A surface that sets acidic side chains beside exposed hydrophobic ones poses two problems: a binder must compensate the charges for the water they lose, and it must fit closely over the nonpolar groups. The target here, a pentapeptide repeat-containing protein from the FCB group, has such a site. The structures and effects described are all computed by a structure prediction model, with no binding measured.

Target sequence: MNKPFIADQTFKGQDFTKDRLQKGEYENCIFEGCDFSNGFLDNQNFIECDFVDCNLSNTNTAHSIFNEVTFSHCKIMGLKFEECNDFLMAFSFIDCVLNFSSFYQLKLKGIRFSDCKLIEVDFTESDLTDAVFDSCDLGKAIFNLSILEKTDFETSYNFQIDPEQNRLKKAKFSKDNILGLLGKYDLNISN

Starting minibinder, 64 residues: GDEEVRRRYLAIRARLAVEQEAAGIDDGPLSPVAVLDRHYERFLTGKPRHRARLPRVLDKLAAE

Computed backbone of the complex, before any changes:
Amino acid sequence: MNKPFIADQTFKGQDFTKDRLQKGEYENCIFEGCDFSNGFLDNQNFIECDFVDCNLSNTNTAHSIFNEVTFSHCKIMGLKFEECNDFLMAFSFIDCVLNFSSFYQLKLKGIRFSDCKLIEVDFTESDLTDAVFDSCDLGKAIFNLSILEKTDFETSYNFQIDPEQNRLKKAKFSKDNILGLLGKYDLNISN
Amino acid sequence: GDEEVRRRYLAIRARLAVEQEAAGIDDGPLSPVAVLDRHYERFLTGKPRHRARLPRVLDKLAAE
């Protein structure tokens, strides 16, 4: 193997929009305030890495492995996560803007999104069993033929989910947001 | 024990090799087998972080 192995490094305030992050295997690294937007992160292996205050909007992540990666306070707009290498894929998102991104057909059991904007994100044919959408804006998010069993939507909002097109067994909702399952019926609801 | 970990690694490695060949995935540094082999190599170095990580990796792969 000729790829460098980089461990326990912190990359602060780096601009990777022109000169990409060196292809390699990054273990326990922190990327703080880095800009990858419209650039390249393809063919990387990230193991237990943290991205904090980064911009990854429209970043090419093709074939990259994200093994236990956390994104915090990141702008991740228009990113196609299904183009990633899904081997050992595990990531979570805290206070991120993921608008227009895609998780098409991904197996995301137990994934956690906290305080995220997920406007118009594509979850078509994804497996979100036991996933948690904590305080997330799911406006126009697409759930089509998705597995949402035991998925926690209790504190999320603005979603429209067709219960006849998705598997919802034991999914969690609040009394306030349960109406997000009824939009297709054009109901006349009093109060 | 280390022998149980080695046995689990070899079993999962064999499964991944068959799946990788069936899927037409080229042998490369990001292939499933190559990635797993590096996790095992690091486990053998004895560093605590790597010794803890490999069992978690094996558990995840066994659940798939």

At the start, arginines on the binder's second and third helices pair with target D8, E25, E27, E48 and E68, while nonpolar side chains gather around target F87 and L88. Each variant is made from and compared with the baseline, the best design so far. All mutations are in the binder.

What happens with L16V in the first helix and L30P in the following loop? The result is a predicted loss, and the baseline stays. Binder L16 rests on target F87, while L30 touches target N43 and I65 and hydrogen-bonds through its backbone to N85. The model cannot place the variant reliably, so its contacts are unknown, but valine may fall short of F87, or proline may distort the loop.

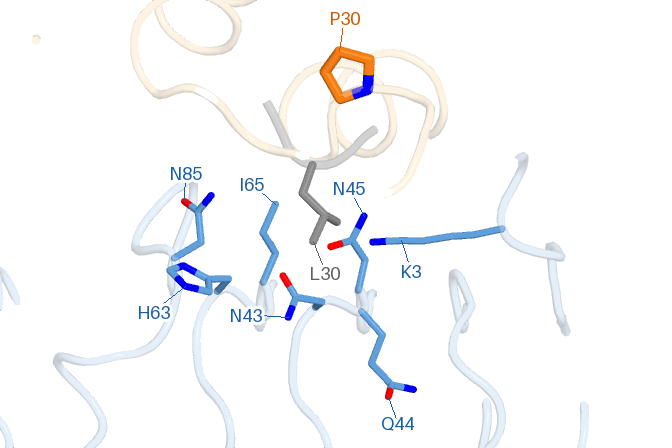
L30P near target N43, I65 and N85, with the old side chain gray, the new one orange and target residues blue. Each close-up shows one of several predicted models, with close polar atoms joined by dashes; the text goes by what most predictions agree on, which may be fewer bonds.

How do L16F, L30Y and the third-helix mutation V57L fare? Predicted binding is about unchanged, and none is kept. Binder F16 and L57 meet the same target residues as before, F87 and L88 respectively. Y30 retains the leucine's contacts, reaches target K3, Q44 and N45, and hydrogen-bonds to the backbone of target G24 and N43. Extra contacts alone need not improve a design.

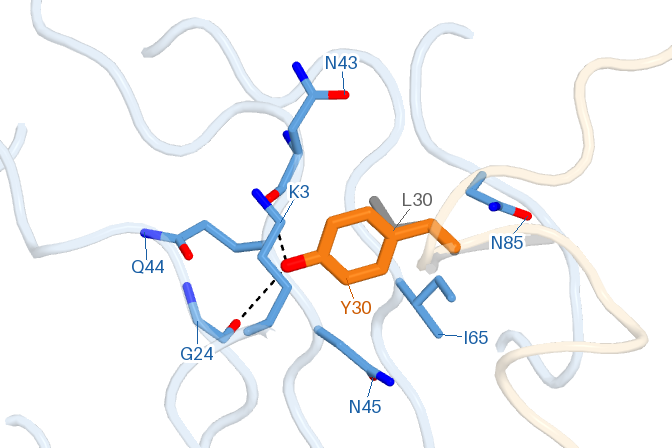
L30Y with target K3, G24, N43, Q44, N45, I65 and N85.

What about L36G in the second helix with R49L in the third? This variant is far less likely to bind, by the model, and has no dependable placement. Binder L36 only grazes target F87, but R49 forms salt bridges with target D8 and E27, which leucine cannot do. Glycine may also loosen the helix, so either mutation could be responsible.

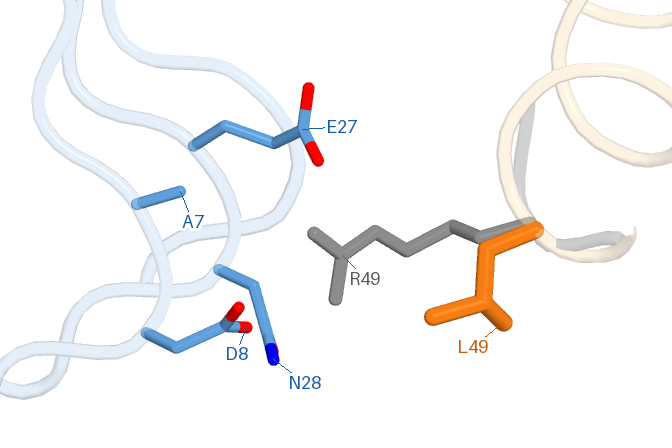
R49L overlaid on the baseline pose, beside target D8 and E27.

Where does combining L16F, R42V and R53Y lead? To a large predicted loss, with the binder's position uncertain. In the baseline, R42 lies against target F5 and pairs with E25, while R53 lies against target I47 and bridges E27 and E48. Valine and tyrosine offer packing surface but no positive charge, probably leaving these glutamates poorly compensated.

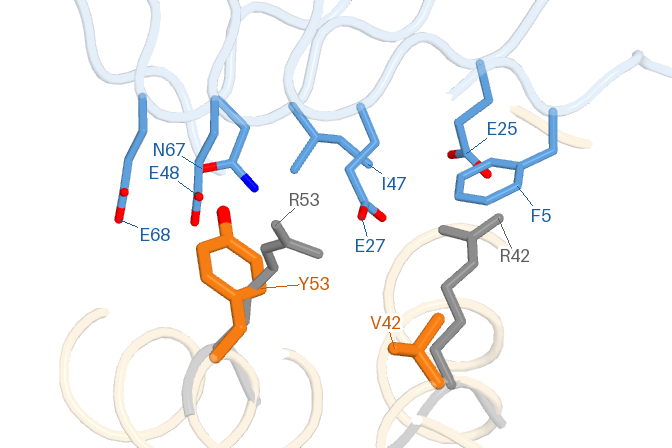
R53Y and R42V overlaid on the baseline pose, with target F5, E25, E27, I47 and E48.

What if the mutations are L30T, R49T and H50R? Predicted binding falls sharply, and no clear complex emerges. Threonine gives the binder's loop less nonpolar surface for target I65, and at position 49 it cannot form salt bridges. Binder H50 hydrogen-bonds to target E27 in the baseline. An arginine there restores the net charge without rescuing the variant, hinting that the placement of a charge matters.

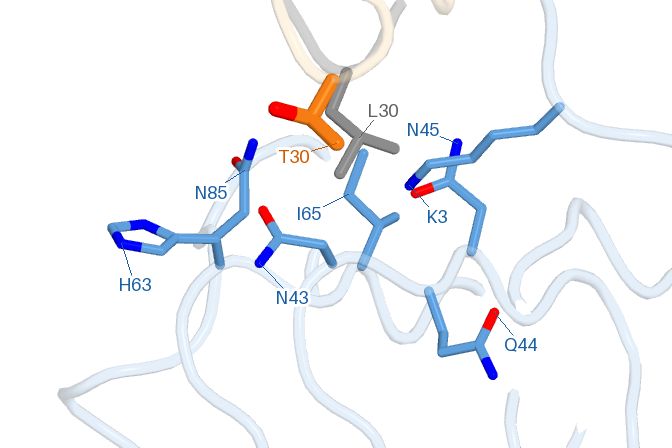
L30T among target N43, I65 and N85.

How does L16F do alongside R42Q and R53L? The model again finds binding far less likely and gives no trustworthy arrangement. Glutamine can hydrogen-bond and leucine could cover target I47, but neither replaces a salt bridge to target E25, E27 or E48. Since L16F also appears in the neutral variant, the arginine replacements are the likelier cause.

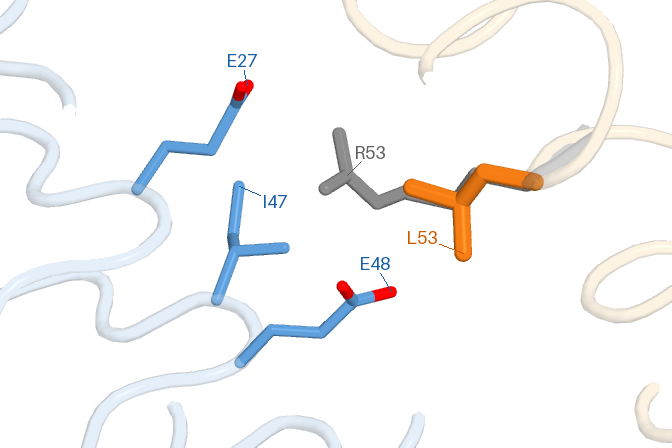
R53L overlaid on the baseline pose, near target E27, I47 and E48.

What comes of L36F together with K60R? A predicted gain, and both mutations enter the baseline. Binder F36 now packs against target F87, which the leucine hardly reaches. Near the end of the third helix, K60 touches target L88 and hydrogen-bonds to the M89 backbone. R60 keeps that packing, hydrogen-bonds instead to target N67 and the L88 backbone, and adds a salt bridge to E68. Meanwhile, binder V35 takes over from L30 against target I65. Both the aromatic ring and arginine's broader set of hydrogen-bond donors plausibly help, though neither is tested alone.

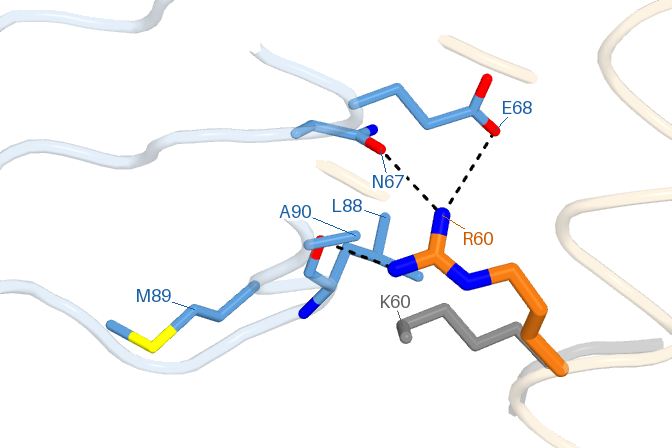
K60R with target N67, E68, L88 and M89.

On this baseline, what do P32Q and R38H do in the second helix? They bring a large predicted loss and leave the docking unresolved. Binder P32 sits against target F87, and R38 pairs with target E25. Glutamine puts a polar group at a hydrophobic contact, while histidine is shorter than arginine and mostly neutral, so both interactions may suffer.

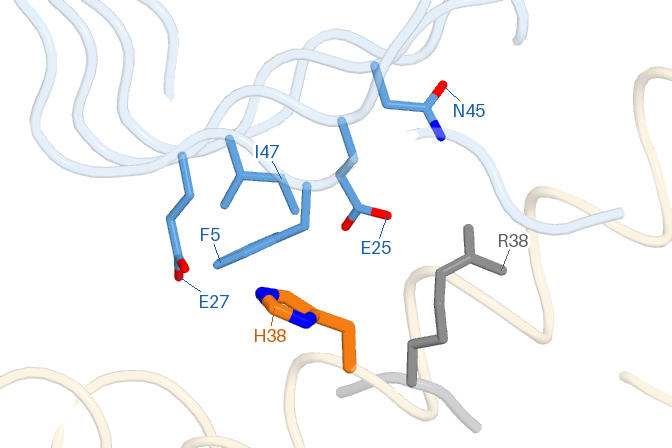
R38H near target F5, E25, E27 and I47.

And L16Y paired with H50R? Binding becomes far less likely, by the model, with no reliable contacts to inspect. Tyrosine brings a hydroxyl toward target F87, and arginine may be too long to reproduce the histidine's hydrogen bond to target E27. Both variants containing H50R fare poorly, although each carries other mutations.

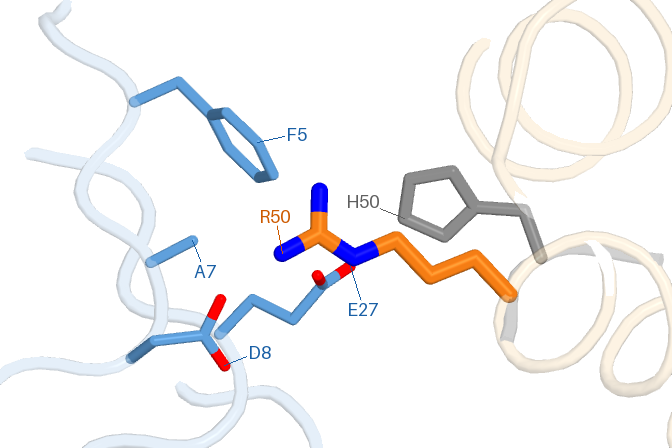
H50R overlaid on the baseline pose, with target F5, A7, D8 and E27.

What is the effect of R38M, R56Y and R60Y? The predicted loss is large, and the binder finds no convincing position. Baseline R38 pairs with target E25, R56 with target E48 and E68, and R60 with E68 too. All three replacements are uncharged, and tyrosine's hydroxyl is probably a poor substitute for arginine beside these carboxylates.

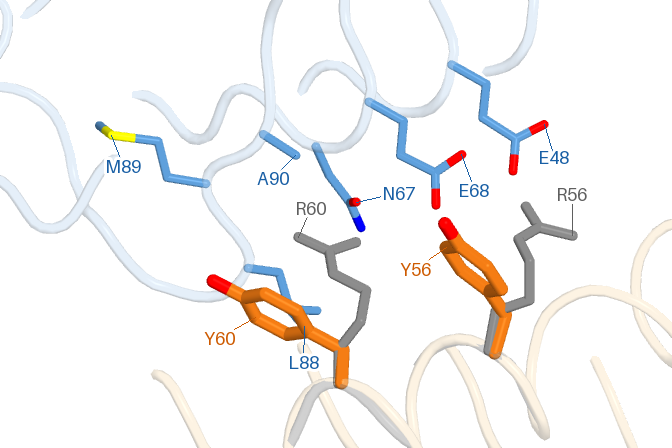
R60Y and R56Y overlaid on the baseline pose, with target E48, N67, E68 and L88.

How does the design respond to R42H, R53K and L61M? It is far less likely to bind, by the model, and its placement is doubtful. Histidine probably gives up the salt bridge from binder R42 to target E25. Lysine keeps the charge of R53 but may not span target E27 and E48 as arginine's forked tip does. Methionine also alters the contact of L61 with target F87 and L88, so the cause remains open.

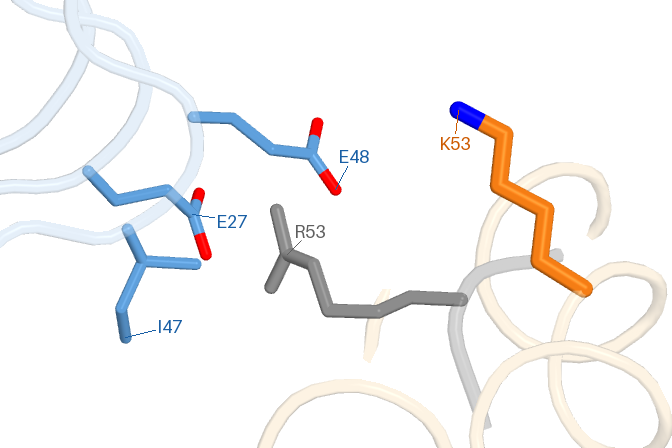
R53K overlaid on the baseline pose, beside target E27, I47 and E48.

What follows from R42W with R60I? Another large predicted loss, without a well-defined complex. Tryptophan could in principle cover target F5, and isoleucine target L88. The baseline arginines, however, touch those residues while also pairing with target E25 and E68, a double role that hydrophobic side chains cannot fill.

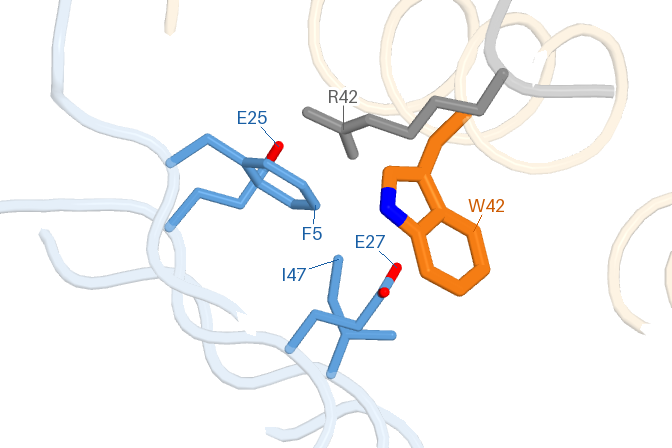
R42W overlaid on the baseline pose, near target F5, E25, E27 and I47.

What do P32M and R42N produce? The model rates binding as much less likely and cannot settle on an arrangement. Methionine is nonpolar but lacks the rigid ring that binder P32 presents to target F87. Asparagine is neutral and probably too short to serve both target F5 and E25. Every replacement of R42 tried accompanies a large predicted loss, though none is made alone.

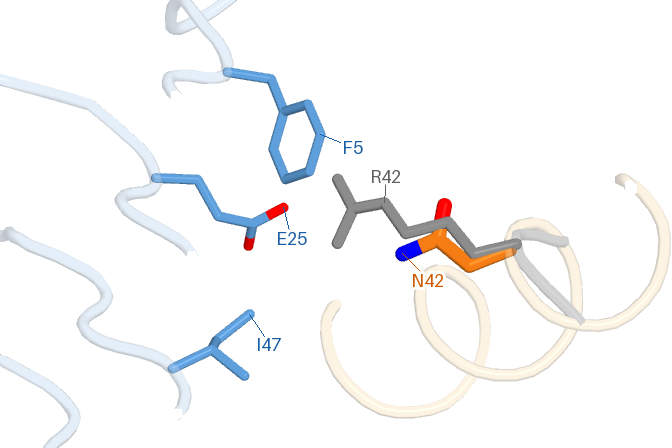
R42N overlaid on the baseline pose, with target F5, E25 and I47.

How about P32W, F36Y and R38F, all in the second helix? These give a steep predicted loss, with the new contacts undetermined. Binder P32 and F36 both meet target F87, where tryptophan's bulk or tyrosine's hydroxyl may not fit. Phenylalanine at position 38 also removes a charged partner for target E25, as methionine and probably histidine do.

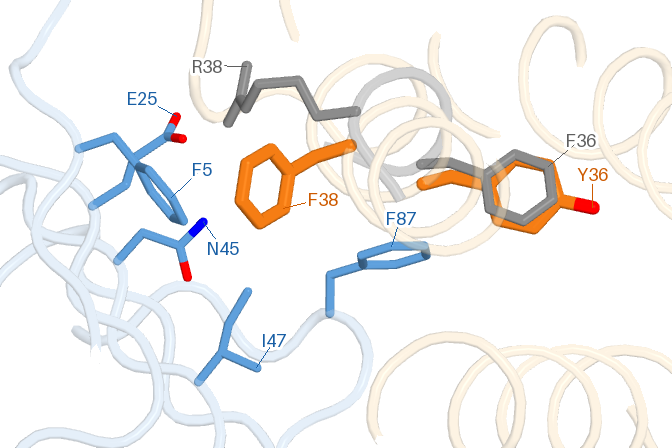
R38F and F36Y with target F5, E25, I47 and F87.

What results from G1D at the N-terminus, K47L in the loop before the third helix, and L54M within that helix? A large predicted gain, and all three are kept. None of these positions contacts the target consistently, before or after. Elsewhere, binder R38 gains packing against target E25, while R49 loses packing against target E27 but keeps its salt bridge. These small shifts do not explain the result; an effect on the binder's own fold is possible but unproven.

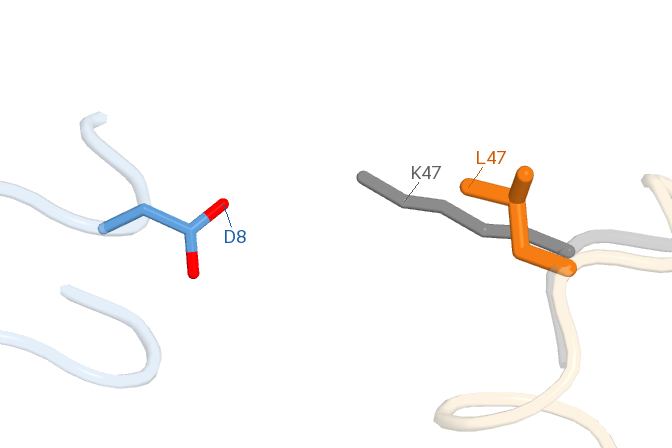
K47L with target D8.

The best design overall carries G1D, L36F, K47L, L54M and K60R. By the model, it is far more likely to bind than the starting design, and its interface is predicted with confidence.

Final sequence: DDEEVRRRYLAIRARLAVEQEAAGIDDGPLSPVAVFDRHYERFLTGLPRHRARMPRVLDRLAAE

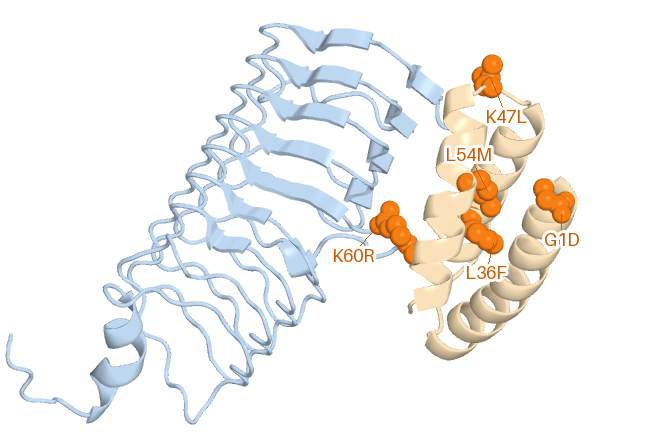
The whole final complex, with the target pale blue, the binder pale orange and side chains that differ from the start as orange spheres.

Against this target, the predictions favor arginines along the acidic stretch: binder R38 and R42 for target E25, R49 for D8 and E27, R53 for E27 and E48, R56 for E48 and E68, and R60 for E68, N67 and the nearby backbone. Binder H50 adds a short-reach hydrogen bond to target E27. The hydrophobic patch calls for nonpolar partners, with binder L16, P32, V35, an aromatic F36 and L61 around target F87, V57 and L61 on target L88, and L30 and V35 on target I65. Binder position 30 also appears to tolerate tyrosine.

Because the mutations come in groups, lessons about single positions are inferences. With that caution, the predictions argue against trading the interface arginines for neutral or shorter side chains, placing arginine at 50, replacing P32, or introducing proline at 30 or glycine at 36. They favor keeping the charge pairs and the hydrophobic cluster intact while also exploring positions outside the interface.